A minibinder against a bacterial carbonic anhydrase

The target was a carbonic anhydrase from the Terrabacteria group, an enzyme that interconverts carbon dioxide and bicarbonate. Its site comprised a helix and the neighboring strands and loops, a largely nonpolar surface edged with charges. All structures were modeled, so every effect on binding described here is a prediction, not a measurement.

Target sequence: MIVTLNGKTPKIHPDAFIAPNATIIGDVEVEAGANIWFGAQIRGDNGSIHIGARASIQDNVVIHVAPGGKTIIESDVLVGHGAVVHGCTLKKGCFIGINSVVLDNAVVGEKAMVAALSLVLHNCEIPARHVAVGAPAQVKKEISGESLRVVELGPVLYAENSQIYREQGIGLPGQAEQI

Starting binder: GDEDEEFFKAIEEEAKKMKKKGYLILKNKDGNEVEVTYEDLSDVEKAKEIFKKIKKVLKINSKQLTDILMILAKYGDPDWFHIFAQVLIEDDDI

Modelled complex:
């Protein structure tokens, strides 16, 4: 469901996949190749939300924004099922684990990982290519080698998986018009 | 080279069957094999154990293991990616 609020209509690239029951409201931009999965709730009512190219926003993810602020999800970011992303910056290629929470003015660094069920507090910075774990999340170790390759491959996997759905005509109107 | 391509293609074909069968058999060129079930991949601790067994029994390196795991996610269940990622990032020995 795509909703105009206060004269602002979500700007969605035609190459993005949007599941039919996802809800996108207001000042939201969705770049090419982004894949937004079932039950995702994305509300740019109090500020703006940017969802970068090939980002994966998985089932029942909640994305909201602080008053007058921004939520920025850079390219190739993976946001796992049920995560809450609120008023923060997710740097290129980072991995937000299932049911984790990232709060206002946090920054998750490039290709960093937030483990499942973790809480990244307000203003917390997770350095690039590090794993953060727990509630509150603490940086545990650097990601390298094959573990880094796995972080890099996740967005590719879900972009490919979304094409299976698009090929069957699953998605919002207008996506079915793409070949 | 060609042997690697045949190895991974065979694994791809087995992964496609897993949706129907509930398990798959990974086999290397020497005939060593590992059975992998849905239960093996449903839990981080069980997944750690089966990944170590796959690597040891099939005599493969970490890159080949990653390739196998991504084939399983692609043709089996994409949600396994979350478990695979958690195991590989947490366990330096895999």
């Amino acid at each position: 469901m795509i909703v105009t609020l206060n004269g602002k209509t979500p700007k969605i690239h035609p190459d993005a996949f949007i599941a039919p029951n996802a809800t996108i409201i207001g000042d939201v931009e969705v770049e090419a190749g982004a894949n937004i999965w079932f039950g995702a709730q994305i509300r740019g009512d109090n500020g703006s939300i940017h969802i970068g190219a090939r980002a994966s926003i998985q089932d029942n993810v909640v994305i909201h924004v602080a008053p007058g602020g921004k939520t920025i999800i850079e390219s190739d970011v993976l946001v796992g099922h049920g995560a809450v992303v609120h008023g923060c910056t997710l740097k290129k290629g980072c991995f937000i684990g299932i049911n984790s929470v990232v709060l206002d003015n946090a920054v998750v660094g490039e290709k960093a990982m937030v483990a499942a069920l973790s809480l990244v507090l307000h203003n917390c910075e997770i350095p690039a290519r590090h794993v953060a774990v727990g509630a509150p999340a603490q940086v545990k170790k650097e990601i390298s080698g094959e573990s880094l390759r796995v972080v890099e491959l996740g967005p590719v996997l879900y972009a490919e998986n979304s094409q299976i759905y698009r090929e069957q005509g699953i998605g919002l109107p207008g996506q079915a018009e793409q070949i | 080279g060609d042997e690697d391509e045949e190895f991974f293609k065979a694994i791809e074909e087995e992964a496609k069957k897993m949706k129907k069968k509930g398990y798959l058999i990974l086999k290397n060129k020497d005939g060593n094999e590992v059975e992998v079930t849905y239960e093996d991949l449903s839990d981080v601790e069980k997944a750690k154990e089966i990944f170590k067994k796959i690597k040891k029994v099939l005599k493969i390196n970490s890159k080949q293991l990653t390739d196998i795991l991504m084939i399983l996610a692609k043709y089996g269940d994409p949600d396994w990616f979350h478990i695979f990622a958690q195991v590989l990032i947490e366990d330096d020995d895999i």

The 94-residue binder laid its fourth helix along the target's helix, from Glu146 to Glu160, while its fifth reached the target's Phe95, Met113 and Lys141. Each round made substitutions in the binder's best version so far, the parent sequence, and was judged against it.

Round 1 made S42M/F81V/Q86E. Binder Ser42 had no steady contact, Gln86 grazed the target's Met113, and Phe81 lay among the target's Leu78, Phe95, Val150, Gly154, Leu157 and Tyr158. The score was essentially unchanged. Val81 kept only the target's Gly154, while Glu86 met its Met113 and hydrogen-bonded to its Ala116 backbone. The starting design remained the parent.

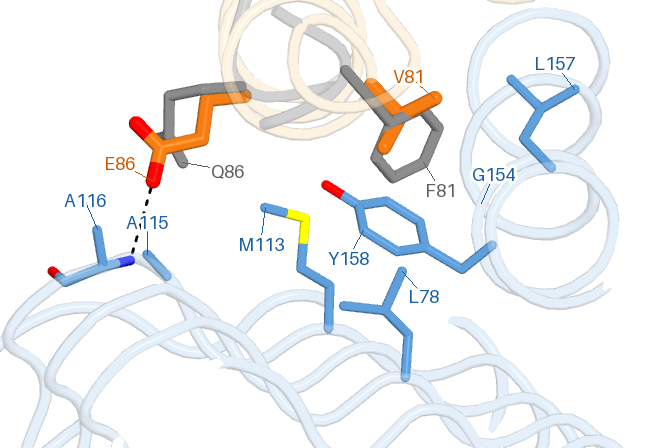
F81V/Q86E near target Met113, Ala116 and Gly154, with old side chains gray, new ones orange and target residues blue. These views use one predicted model apiece and draw its polar contacts as dashes; a bond that most other predictions lack is treated as absent in the text.

Round 2 tried K63L/K74A/E90D. Binder Lys63 rested on the target's Glu146 near its Arg149, Lys74 paired with its Glu160, and Glu90 brushed its Lys141. The variant was far inferior by the score. Leu63 shifted onto the target's Arg149, Asp90 remained marginal, and Ala74 could form no salt bridge, a plausible but unisolated cause.

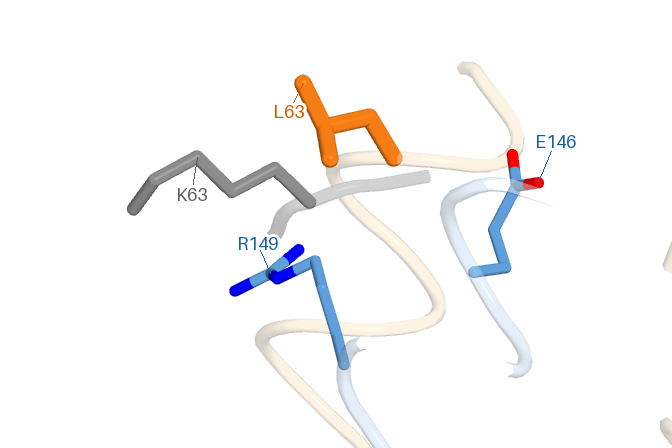
K63L beside target Glu146 and Arg149.

Round 3 made F81V alone, removing the binder ring that spanned the target's nonpolar patch. The score stayed level. Valine again touched only the target's Gly154, and the contacts did not explain why losing so much packing was tolerated.

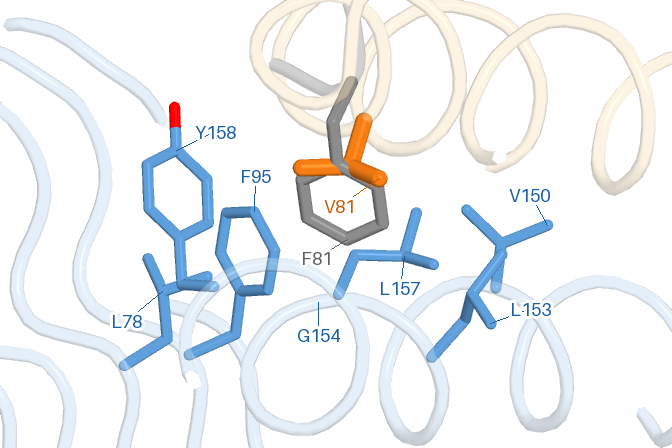
F81V among target Leu78, Phe95, Gly154 and Tyr158.

In round 4, K74R replaced the binder lysine paired with the target's Glu160. The two sequences were comparable by the score. Arginine kept the salt bridge and also leaned on the target's Leu157, suggesting that either cation served. The parent sequence stood.

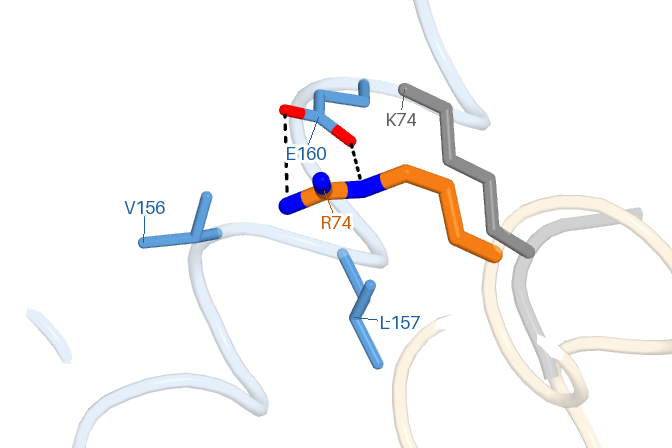
K74R with target Leu157 and Glu160.

Round 5 combined T66W/D79S/A85F. Binder Thr66 and Asp79 hydrogen-bonded to the target's Glu146 and His81, respectively, and Ala85 lay against its Phe95. By the score, the result was greatly inferior. Trp66 reached the target's Val150 and Phe85 added its Met113, but both hydrogen bonds vanished. The added bulk apparently could not replace polar pairing.

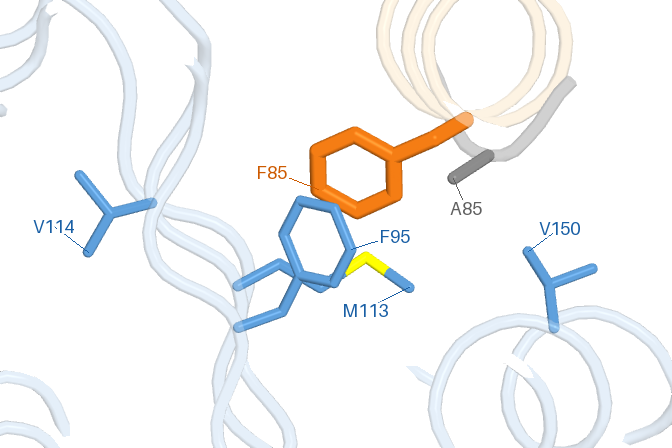
A85F near target Phe95 and Met113.

Round 6 reversed a charge with K63E, where the binder's lysine touched the target's Glu146 close to the positive Arg149. The score hardly moved. Glutamate kept the contact and removed the like-charge pairing, but now adjoined an acid itself, perhaps an even trade.

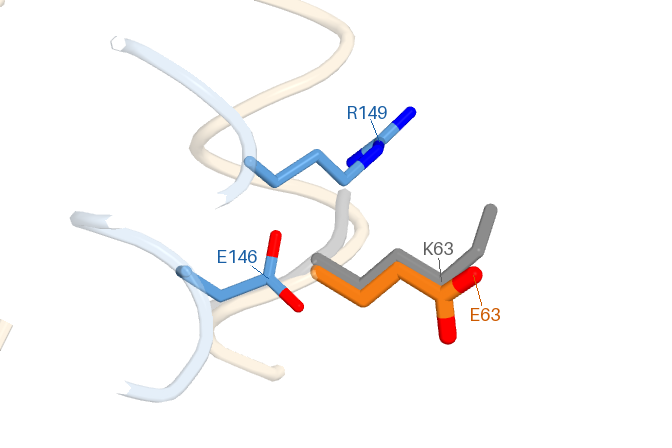
K63E beside target Glu146 and Arg149.

Round 7 introduced K29P/S62L/K74R. Binder Lys29, in a loop, had no stable contact, Ser62 skimmed the target's Glu146, and Lys74 paired with its Glu160. This variant was superior by the score and became the parent sequence. Leu62 settled against the target's Glu146, presumably on its methylene groups, and Arg74 kept the bridge. Since K74R alone had been neutral, the leucine's packing or a loop stiffened by proline may have helped.

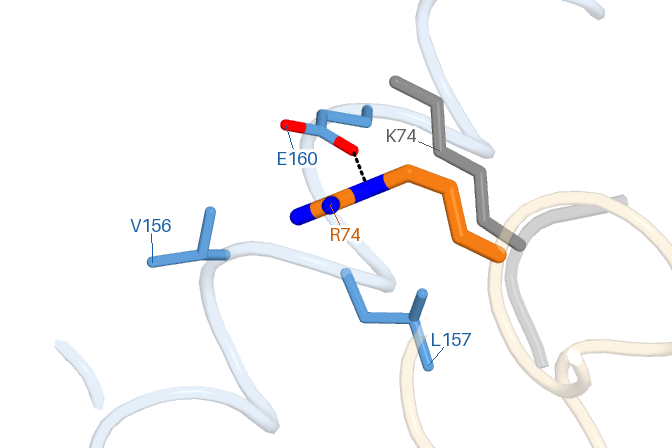
K74R with target Val156, Leu157 and Glu160.

Round 8 made Q86F/D91Q/D92W. Binder Gln86 and Asp91 lightly touched the target's Met113 and Lys141, respectively, while Asp92 formed a salt bridge with that lysine. It proved inferior by the score. Phe86 and Gln91 stayed peripheral and Trp92 found no steady partner, so the missing bridge was the likeliest cost.

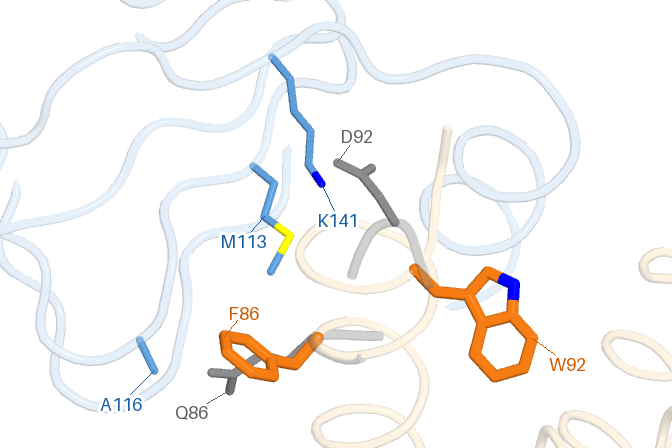
D92W/Q86F near target Met113, Ala116 and Lys141.

In round 9 came L24V/K63E/Q86E. Binder Leu24 lay off the interface, Lys63 sat by the target's Glu146 and Arg149, and Gln86 grazed its Met113. The score rated the variant superior, and all three substitutions were carried forward. Glu63 still touched the target's Glu146, while Val24 and Glu86 had no steady contact. Binder Thr66 regained a hydrogen bond to that glutamate, and Met70 and Pro78 met the target's Leu157. The fit may have tightened, but no single substitution could be credited.

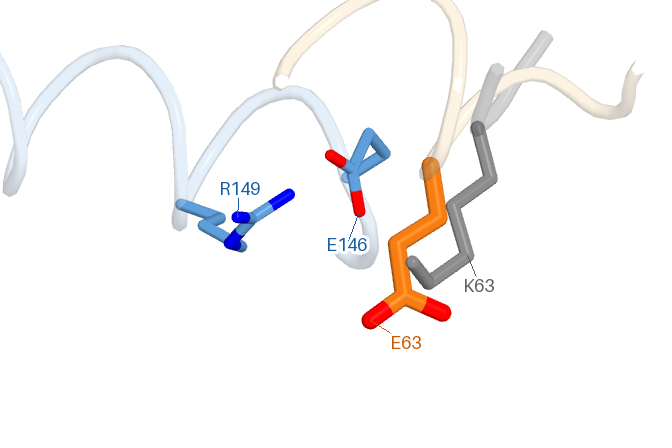
K63E next to target Glu146 and Arg149.

Round 10 tested L62R/D79L/D92Y. Binder Leu62 rested on the target's Glu146, Asp79 hydrogen-bonded to its His81 and Tyr158, and Asp92 paired with its Lys141. The outcome was far inferior by the score. Arg62 gained a hydrogen bond to the target's Ser147, but Leu79 made only glancing contacts and Tyr92 no lasting ones. Losing both carboxylates probably outweighed the new bond.

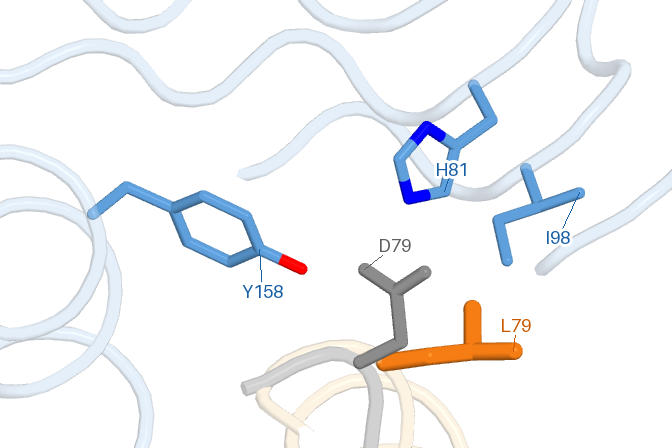
D79L near target His81, Ile98 and Tyr158.

Round 11 made L62D/E63D/R74H. Binder Leu62 and Glu63 both lay against the target's Glu146, and Arg74 bridged to its Glu160. The score placed this variant as inferior. Asp63 gained a salt bridge with the target's Arg149, yet both aspartates brought negative charge close to its Glu146, and His74 offered only a hydrogen bond. Repulsion and a weaker ion pair may both have contributed.

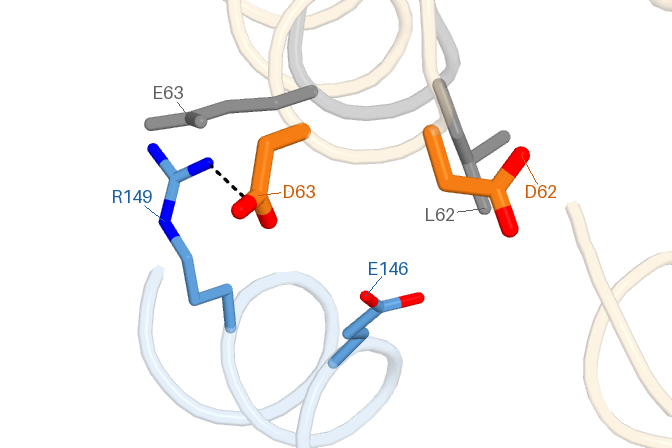
E63D/L62D beside target Glu146 and Arg149.

Round 12 brought E63W/T66K/R74W. Binder Glu63 touched the target's Glu146, Thr66 hydrogen-bonded to it, and Arg74 paired with its Glu160. The design was inferior by the score, and by a wide margin. Trp63 covered the target's Glu146 and Arg149, Lys66 hydrogen-bonded to its Ser147, and Trp74 spread over its Val156, Leu157 and Glu160. Broader contact apparently did not repay the loss of the original polar pairs.

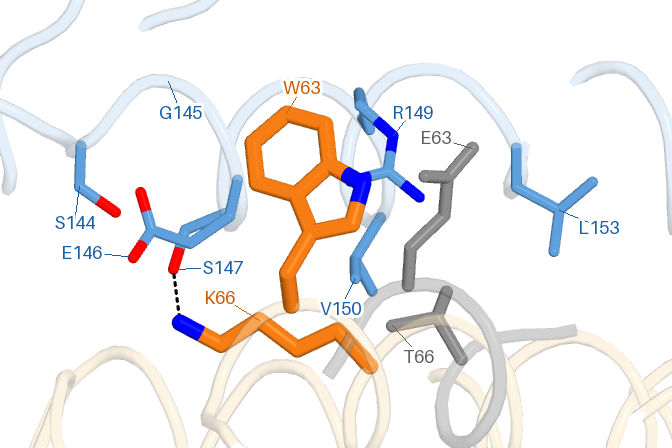
T66K/E63W near target Glu146, Ser147, Arg149 and Val150.

Round 13 made E45K in the binder's third helix, where the glutamate had no steady target contact. The score was indifferent, and the parent was kept. Lysine likewise stayed clear of the target, which probably explained the tolerance.

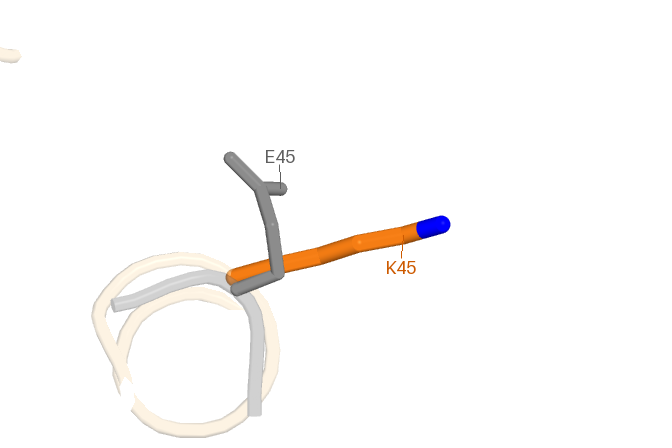
E45K, with no target residue close enough to be drawn.

In round 14, I89V removed one carbon from a binder side chain nestled among the target's Met113, Ile143, Ser147, Val150 and Val151. The variant was superior by the score and became the parent sequence. Valine kept all five neighbors, although its backbone hydrogen bond to the target's Lys141 was absent. Binder Glu90 now reached the target's Val133, and Asp92 hydrogen-bonded to its Ser147. The smaller residue probably let the helix end seat more closely.

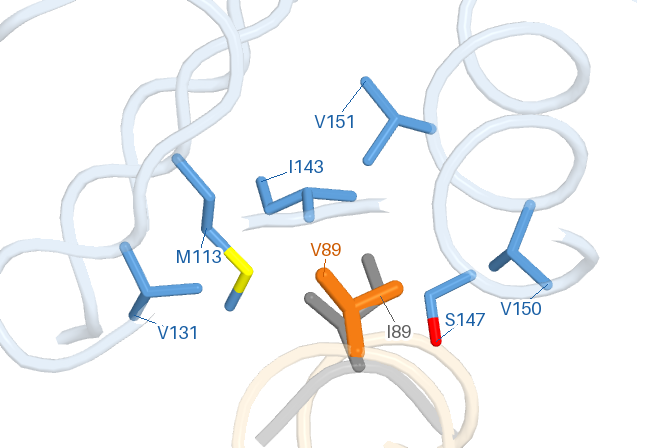
I89V among target Met113, Ile143, Ser147, Val150 and Val151.

Round 15 tried A73R/F81L/V89I. Binder Ala73 touched the target's Leu157, Phe81 covered the patch around its Phe95, and Val89 filled the hollow beside its Met113. The combination was inferior by the score. Arg73 added a hydrogen bond to the target's Asn161, but Leu81 touched only its Gly154 and Tyr158, and Ile89 lost its Ser147, Val150 and Val151. Undoing the previous gain likely accounted for part of the decline.

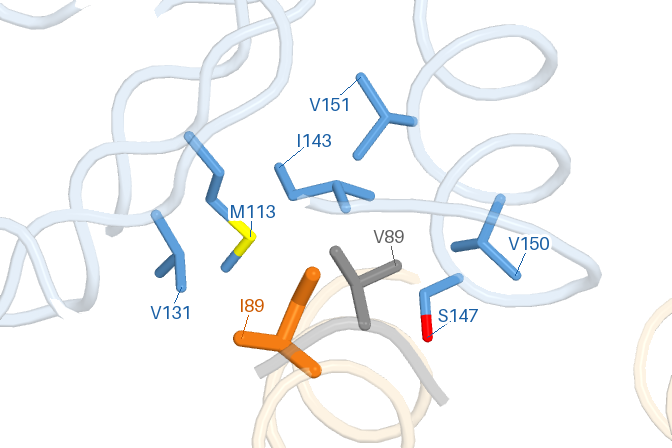
V89I near target Met113, Val131, Ile143 and Val150.

Round 16 made E90F, where the binder's glutamate lay on the target's Val131 and Val133, its backbone bonded to Lys141. Phenylalanine was inferior by the score. It added the target's Ala115 but lost the backbone bond, and binder Val89 left the target's Ser147, Val150 and Val151. The ring seemingly pulled its neighbor out of place.

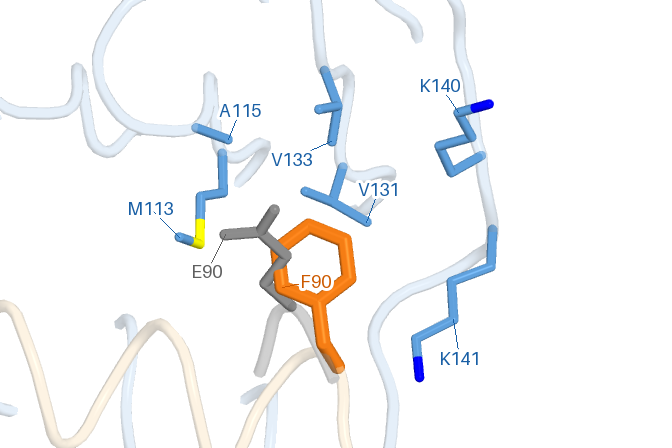
E90F near target Ala115, Val131, Val133 and Lys141.

Round 17 combined E63D/R74K/L88M. Binder Glu63 touched the target's Glu146, Arg74 paired with its Glu160, and Leu88 rested on its Val150. By the score, the variant was inferior. Asp63 brought its charge near the target's Glu146, Lys74 scarcely reached its Glu160, and Met88 lost its Val150. Because lysine had served at position 74 earlier, the other substitutions or the combination may have been responsible.

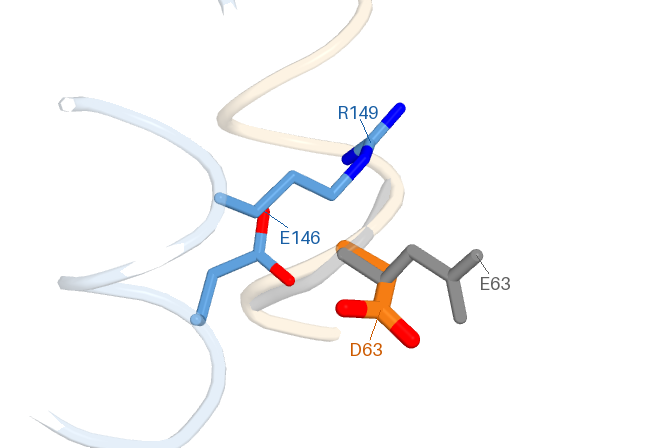
E63D beside target Glu146 and Arg149.

The best design was therefore that of round 14, carrying L24V/K29P/S62L/K63E/K74R/Q86E/I89V. It was far superior to the start by the score, with a confidently predicted interface.

Final binder: GDEDEEFFKAIEEEAKKMKKKGYVILKNPDGNEVEVTYEDLSDVEKAKEIFKKIKKVLKINLEQLTDILMILARYGDPDWFHIFAEVLVEDDDI

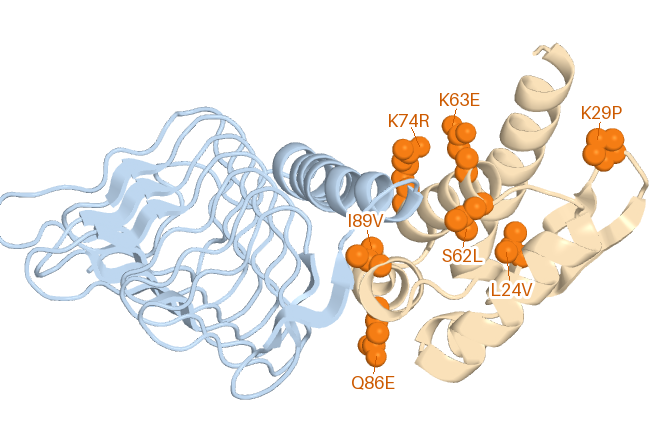
The final complex, with the target pale blue, the binder pale orange and side chains that differ from the start as orange spheres.

The predictions favored a nonpolar center held by polar pairs. The clearest preference was valine over isoleucine at binder position 89, with glutamate rather than phenylalanine beside it at 90. Binder Met70, Ala73, Pro78, Ala85 and Leu88 supplied further packing, as did Phe81, although valine was tolerated there. Binder Asp67 and His82, never varied, engaged the target's Arg149 and its Gln58 and Tyr158, respectively.

Evidence from combined substitutions favored a cation at binder position 74 for the target's Glu160, aspartate at 79 for its His81 and at 92 for its Lys141, and threonine at 66 and leucine at 62 against its Glu146. The predictions argued against crowding that glutamate with aspartates, and against trading polar partners for large hydrophobic side chains, even where these touched more of the target.